The target was complex III assembly factor LYRM7 from Bos taurus.

Target sequence: MGQAAKVLQLFKTLHRTRQQVFKNDARALEAARKKINEEFKCNKTETSPKKIEELIKIGSDVELILRTSVIQGIHTDHNTLKLVPRKDLLIENVPYCDAPTQKQ

Starting minibinder sequence: GSNYVLLSIKEFKEIFKELFEEFVEKNIKEDEELVKKAYEAYEEEIERVNDPKEKNFGMVFRLILAFSGLAKKMLEFIKKFIKRLKEAEKANQ

This is the structural model for those sequences.
Amino acid sequence: MGQAAKVLQLFKTLHRTRQQVFKNDARALEAARKKINEEFKCNKTETSPKKIEELIKIGSDVELILRTSVIQGIHTDHNTLKLVPRKDLLIENVPYCDAPTQKQ
Amino acid sequence: GSNYVLLSIKEFKEIFKELFEEFVEKNIKEDEELVKKAYEAYEEEIERVNDPKEKNFGMVFRLILAFSGLAKKMLEFIKKFIKRLKEAEKANQ
Repeated sequence: MGQAAKVLQLFKTLHRTRQQVFKNDARALEAARKKINEEFKCNKTETSPKKIEELIKIGSDVELILRTSVIQGIHTDHNTLKLVPRKDLLIENVPYCDAPTQKQ
Repeated sequence: GSNYVLLSIKEFKEIFKELFEEFVEKNIKEDEELVKKAYEAYEEEIERVNDPKEKNFGMVFRLILAFSGLAKKMLEFIKKFIKRLKEAEKANQ
């Protein structure tokens, strides 16, 4: 897969993951949308293959964090929160993304 | 096995503040603009925690996005935070 295709795929994946993870959190949805778009816009003119590969790795790591590590909280009674972490975080075995592409 | 952690808002804030300040000191303190953005995200998270009308929120999400480029350090932070939340819940029982 060429480097430009990897960048496009990462962009699409980040937005898909954003929508899945923050489905019930309008503030987080909007904040994530803005941040992803800003990062890709700011780096759109980068031409160094080495720097672009570093940016792809950073984005892949962010996608992993969004998919595995967001904690959602729900108020239950006054002064109390129900915090719902992703299942992987509860077992301390969250995979670290070292693979360039994963097909399933 | 429970799939959630139940804590008082006060306990959540205390643990979050301690770990957030540690993260800033260890990972970003020399970048004044990033520190400013991180504290803005922290204060927004604290506002969401105080608002009983917020039913569902991604509390760590804003920090993850603010610290893009530090994803490995952010993963360590989130794991530590969950561990500390679990320890606090257990101590309340």

All structures and binding effects described here were computed predictions, and none was measured.

The first variant made the mutations Y4W/I9H/F61V in the starting binder, whose Tyr4 lay against target Lys82 and Val84, Ile9 against target Asn79 and Leu81, and Phe61 against target Phe22, Ala32 and Leu66. Carrying these, the binder was predicted to be impaired in binding, and the start remained the parent sequence. Trp4 kept the same partners, His9 hydrogen-bonded to target His75 but left Leu81, and Val61 reached only target Phe22 and Ala28. Poorer hydrophobic packing may have outweighed the new bond.

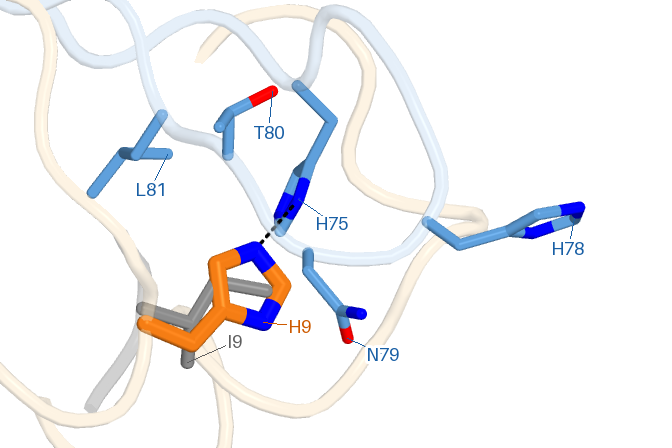
Binder I9H, with the old side chain in gray, the new one in orange, and target His75, Asn79, Thr80 and Leu81 in blue. Dashes in these pictures mark polar contacts in a single prediction; the text follows the consensus of the predictions, so the two can differ.

E44D/N50L/E54H changed binder Glu44, which had no stable partner, Asn50, which grazed target His75, and Glu54, whose backbone hydrogen-bonded to that histidine. Following these mutations, predicted binding was essentially unaltered, and the parent sequence stayed. His54 packed and hydrogen-bonded with target Arg27 instead, perhaps an even trade, while Asp44 and Leu50 added no contacts.

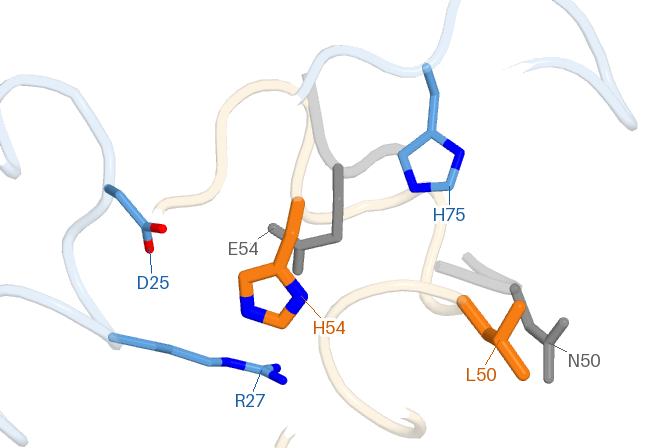
Binder E54H and N50L beside target Asp25, Arg27 and His75.

I78A shortened a side chain in binder helix 4 that rested on target Ser69. Predicted binding after I78A was better than that of the parent sequence, and the mutation was carried forward. Ala78 still met Ser69, and binder Asn56 gained packing and a hydrogen bond with target Gln72. The smaller residue may have let the binder settle more comfortably.

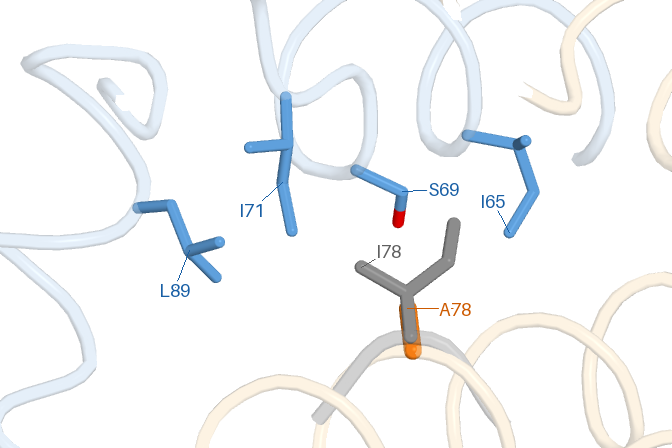
Binder I78A with target Ile65, Ser69, Ile71 and Leu89.

V49M replaced a valine in binder helix 2 whose backbone hydrogen-bonded to target His75. With methionine there, modelled binding was impaired, and the variant was dropped. The backbone bond survived, but binder Asn56 lost its contacts with target Gln72, suggesting that the longer side chain disturbed the binder's second strand.

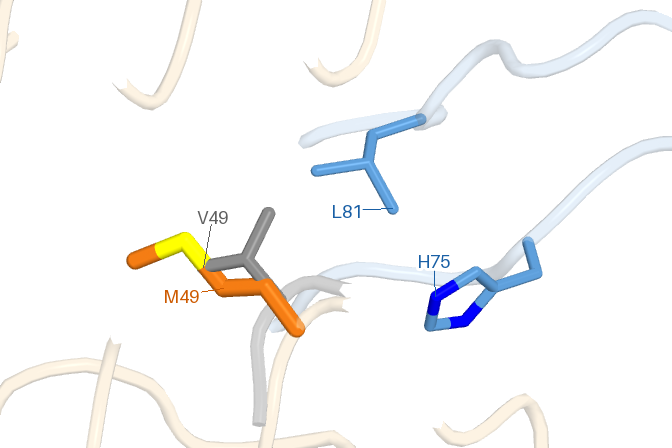
Binder V49M near target His75 and Leu81.

Y4Q/V5I/R48Y altered binder Tyr4, lying on target Lys82 and Val84, Val5, backbone-paired with target Leu83, and Arg48, near the like-charged target Arg27. Following the change, computed binding was about the same, and the parent sequence was retained. Tyr48 packed and hydrogen-bonded with Arg27 and Ile5 reached target Pro85, but Gln4 lost Val84. Relief of charge repulsion may have been offset by lost packing.

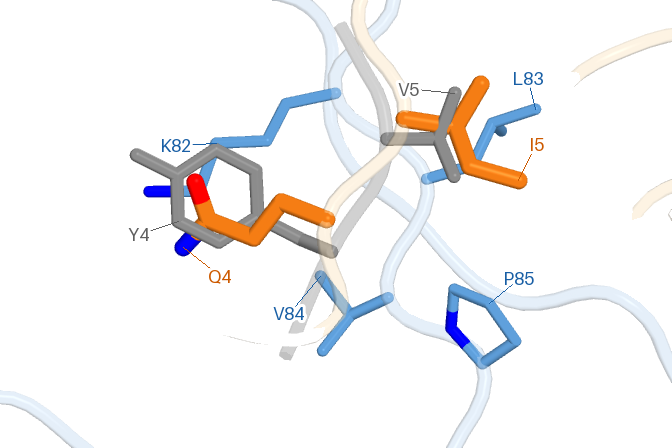
Binder V5I and Y4Q along target Lys82, Leu83, Val84 and Pro85.

K55Q/F57L/K86Y changed binder Lys55, backbone-paired with target Gly73, Phe57, lying over target Gly73 and Leu81, and Lys86, which brushed target Leu90. Predicted binding was on par with that of the parent sequence, which stayed. Leu57 took over the backbone bond to Gly73 and exchanged Leu81 for target His75, while Tyr86 met target Ile91. The contacts seemed to have been redistributed with little net gain.

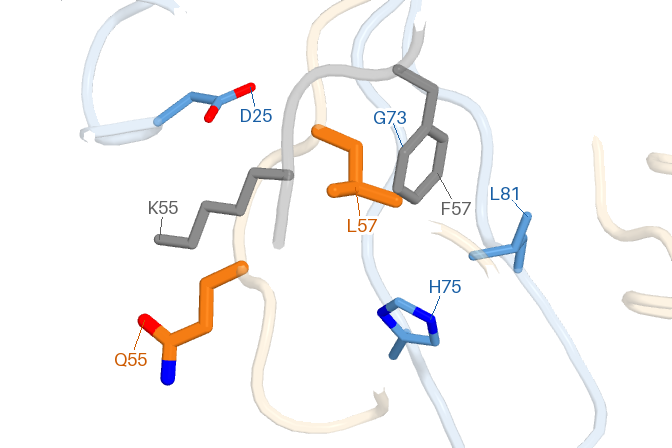
Binder F57L and K55Q with target Asp25, Gly73, His75 and Leu81, the old binder overlaid on the new pose.

L75K put a charge in binder helix 4 where leucine had packed against target Ile65. Carrying L75K, the binder was predicted to bind less well than the parent sequence and was set aside. Lys75 only skimmed Ile65 and nearby target residues, so in this background it probably gave up a hydrophobic contact without compensation.

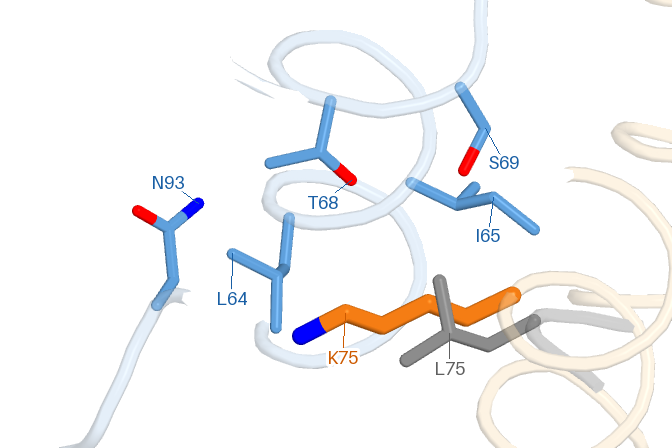
Binder L75K with target Leu64, Ile65, Thr68, Ser69 and Asn93.

In P52H/N56W/I64W, the residues replaced were binder Pro52, resting on target His75, Asn56, touching target Phe22 and hydrogen-bonded to Asp25 and Gln72, and Ile64, just within reach of target Lys35. Following these mutations, predicted binding was slightly enhanced, and the variant became the parent sequence. His52 added target His78, Trp56 lay along target Gln72, Gly73 and Ile74, and Trp64 packed against Lys35. Broader aromatic contact may have narrowly repaid the lost hydrogen bonds.

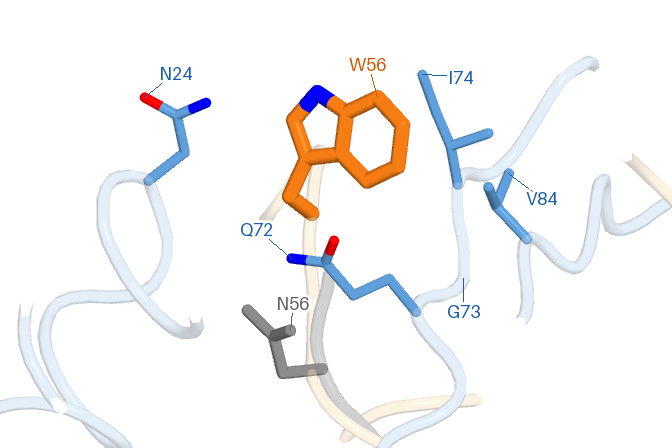
Binder N56W with target Gln72, Gly73 and Ile74, the old binder overlaid on the new pose.

H52P/R62I/F81L reverted binder His52, which touched target His75 and His78, and replaced Arg62, which had no lasting contact, and Phe81, which sat on target Ile71. Modelled binding was better than that of the parent sequence, and all three mutations were kept. Ile62 packed against target Ile65, Leu81 held Ile71, Pro52 only grazed His75, and binder Glu44 formed a salt bridge with target Arg27. The new hydrophobic contact from helix 3 was a plausible contributor, though no variant isolated it.

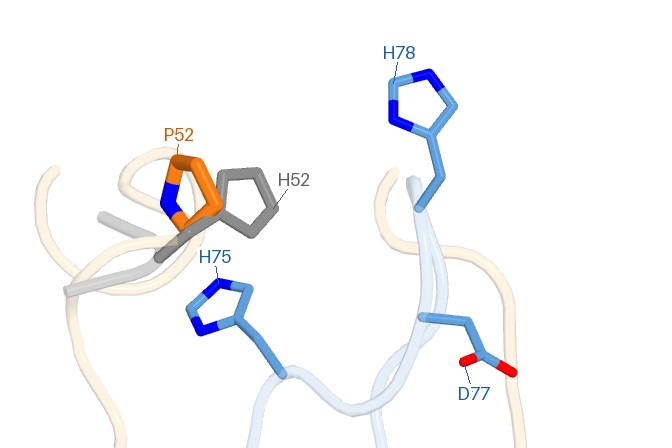
Binder H52P beside target His75, Asp77 and His78.

G58S/V60T/I82D put polar residues at binder Gly58, whose backbone bonded to target Asp25, Val60, on target Phe22 and Ala28, and Ile82, on target Pro85. With these mutations, the binder was about unchanged in predicted binding, and they were not adopted. Ser58 added hydrogen bonds to target Asp25 and Gln72, and Thr60 preserved the valine's packing. Asp82 lost Pro85 and lay near the like-charged target Asp88, which may have cancelled any gain.

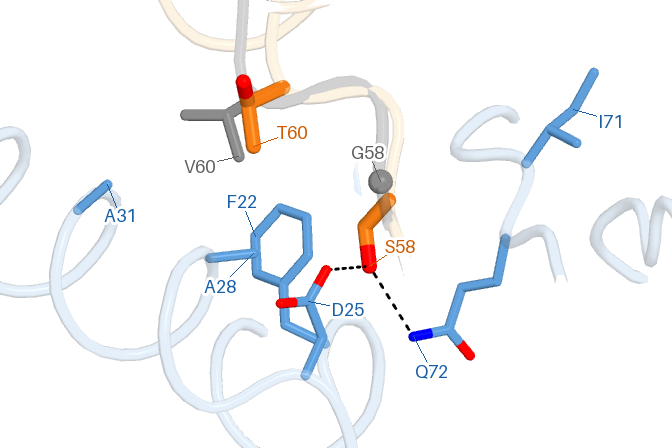
Binder G58S and V60T with target Phe22, Asp25, Ala28 and Gln72.

W56N/K73E/L75K replaced binder Trp56, spread over target Asn24, Asp25 and Gln72 through Ile74, Lys73, which had no regular partner, and Leu75, on target Ile65. Following these mutations, computed binding was enhanced, giving a new parent sequence. Asn56 made only glancing contacts and Glu73 no steady ones, but Lys75 formed a salt bridge with target Glu92. That partner, missing when L75K was tried alone on an earlier parent sequence, could explain the different outcome, although the accompanying mutations may also have mattered.

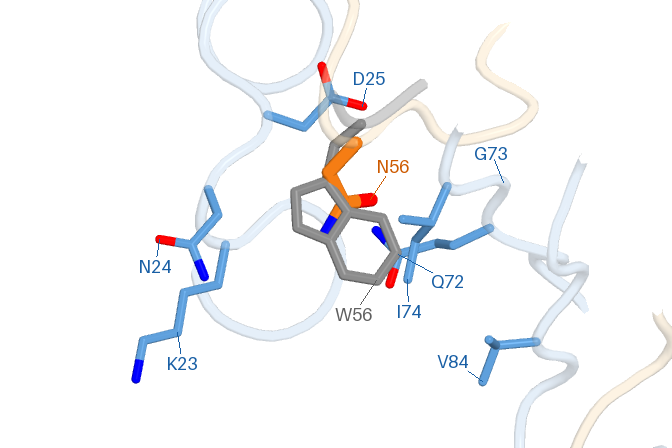
Binder W56N with target Asn24, Asp25, Gln72, Gly73 and Ile74.

G58S/M59A/W64I changed binder Gly58, bonded through its backbone to target Asp25, Met59, which packed and backbone-paired with target Ile71, and Trp64, on target Lys35. Predicted binding was level with that of the parent sequence, which was retained. Ala59 and Ile64 largely let go of their partners, while Ser58 met target Phe22 and binder Lys55 hydrogen-bonded to target His75, possibly making up the difference.

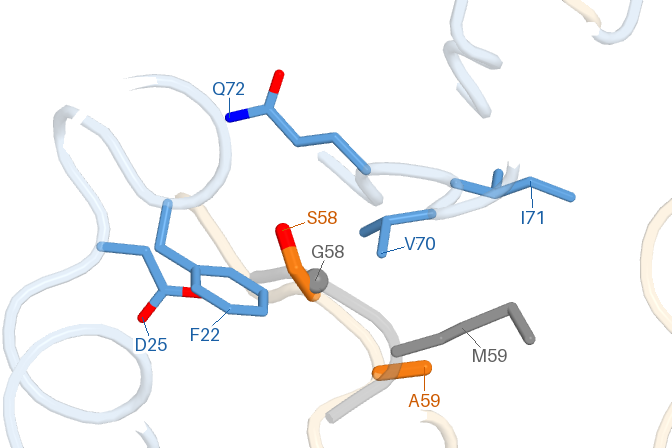
Binder G58S and M59A with target Phe22, Asp25, Val70 and Ile71.

A71V/L85V/K86N fell in binder helix 4, where Ala71 touched target Asp61, Leu85 touched target Leu83, and Lys86 skimmed target Leu90 and Asn93. Carrying these mutations, the binder was impaired in modelled binding, and the parent sequence stood. Val71 added target Ile65 and Val85 kept Leu83, but binder Glu44 lost its salt bridge to target Arg27 and binder Trp64 came off target Lys35. Valine's branched side chain suits helices poorly and may have shifted the fit.

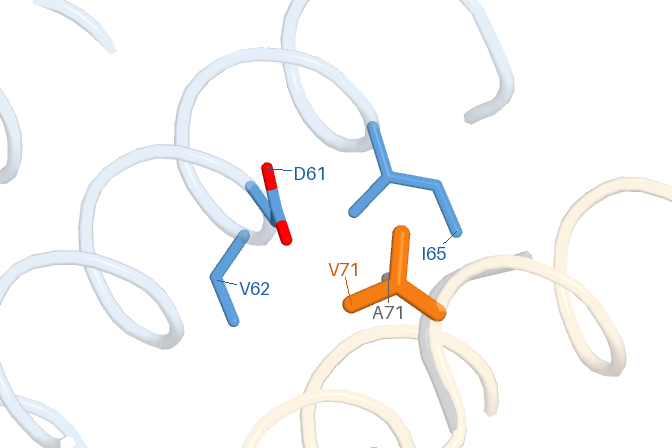
Binder A71V facing target Asp61, Val62 and Ile65.

I9Y/E54T/A71M altered binder Ile9, backbone-paired with target Asn79 and resting on Leu81, Glu54, now salt-bridged to target Arg27, and Ala71, against target Asp61. Following these mutations, predicted binding was reduced, and they were discarded. Tyr9 hydrogen-bonded to target His75 but lost the backbone pairing, Thr54 lost the salt bridge, and Met71 extended to target Leu64 and Ile65. The extra packing apparently did not repay the lost bonds.

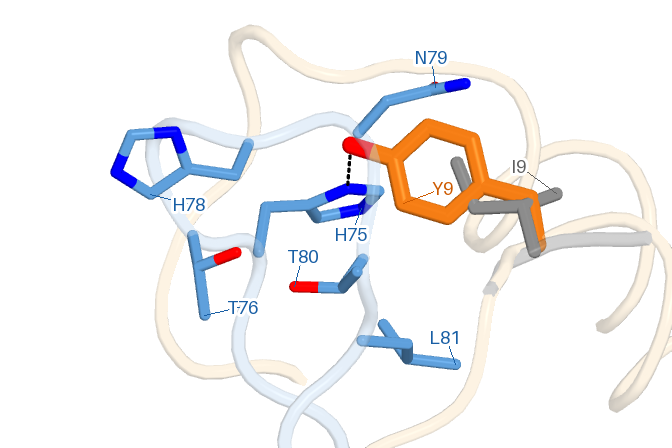
Binder I9Y with target His75, Asn79, Thr80 and Leu81.

L19I/M59F/A71P changed binder Leu19, which had no consistent target contact, Met59, on target Ile71, and Ala71, on target Asp61. Predicted binding was worse than that of the parent sequence, which was kept. Phe59 preserved the methionine's contacts and Pro71 added target Ile65, but binder Ile9, Val60 and Ile62 lost packing on target Leu81, Ala28 and Ile65, respectively. Proline may have distorted helix 4, though its effect was not tested separately.

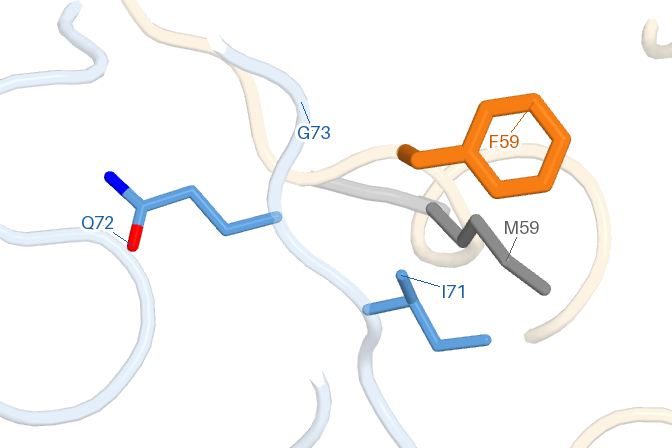
Binder M59F beside target Ile71, Gln72 and Gly73.

The best design overall came from the W56N/K73E/L75K variant and differed from the start by R62I/I64W/K73E/L75K/I78A/F81L. It was predicted to bind far better than the starting binder, with a confidently modelled interface.

Final sequence: GSNYVLLSIKEFKEIFKELFEEFVEKNIKEDEELVKKAYEAYEEEIERVNDPKEKNFGMVFILWLAFSGLAKEMKEFAKKLIKRLKEAEKANQ

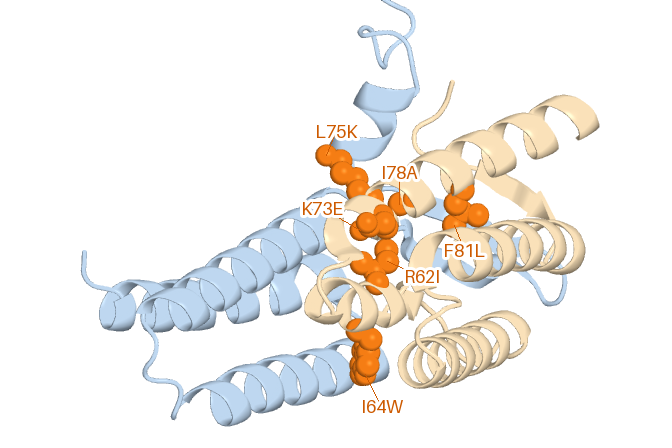
The final complex, with the target in pale blue, the binder in pale orange, and side chains that differ from the start as orange spheres.

The predictions favored a binder that paired its backbone with the target's strands and an adjoining loop: binder Val5, Leu7 and Ile9 with target Leu83, Leu81 and Asn79, and binder Phe57 and Met59 with target Gly73 and Ile71. They also favored hydrophobic side chains against the target's helices, supplied by binder Val60, Ile62, Leu63, Trp64, Phe67 and Met74 across target Phe22, Lys35, Val62, Ile65 and Leu66. At binder position 78, facing target Ser69, alanine was preferred to isoleucine, the only predicted gain traced to a single mutation. Complementary charges completed the interface, with binder Glu44 and Glu54 meeting target Arg27, binder Arg48 meeting target Asp25, and binder Lys75 and Lys79 meeting target Glu92.

In the binder, the predictions disfavored methionine at position 49 and a lysine at 75 that lacked an acidic partner. Variants that put an aromatic ring at position 9 or replaced Ala71 with something larger were also all predicted to bind worse. Those mutations always came with others, so keeping isoleucine and alanine there was a more tentative preference.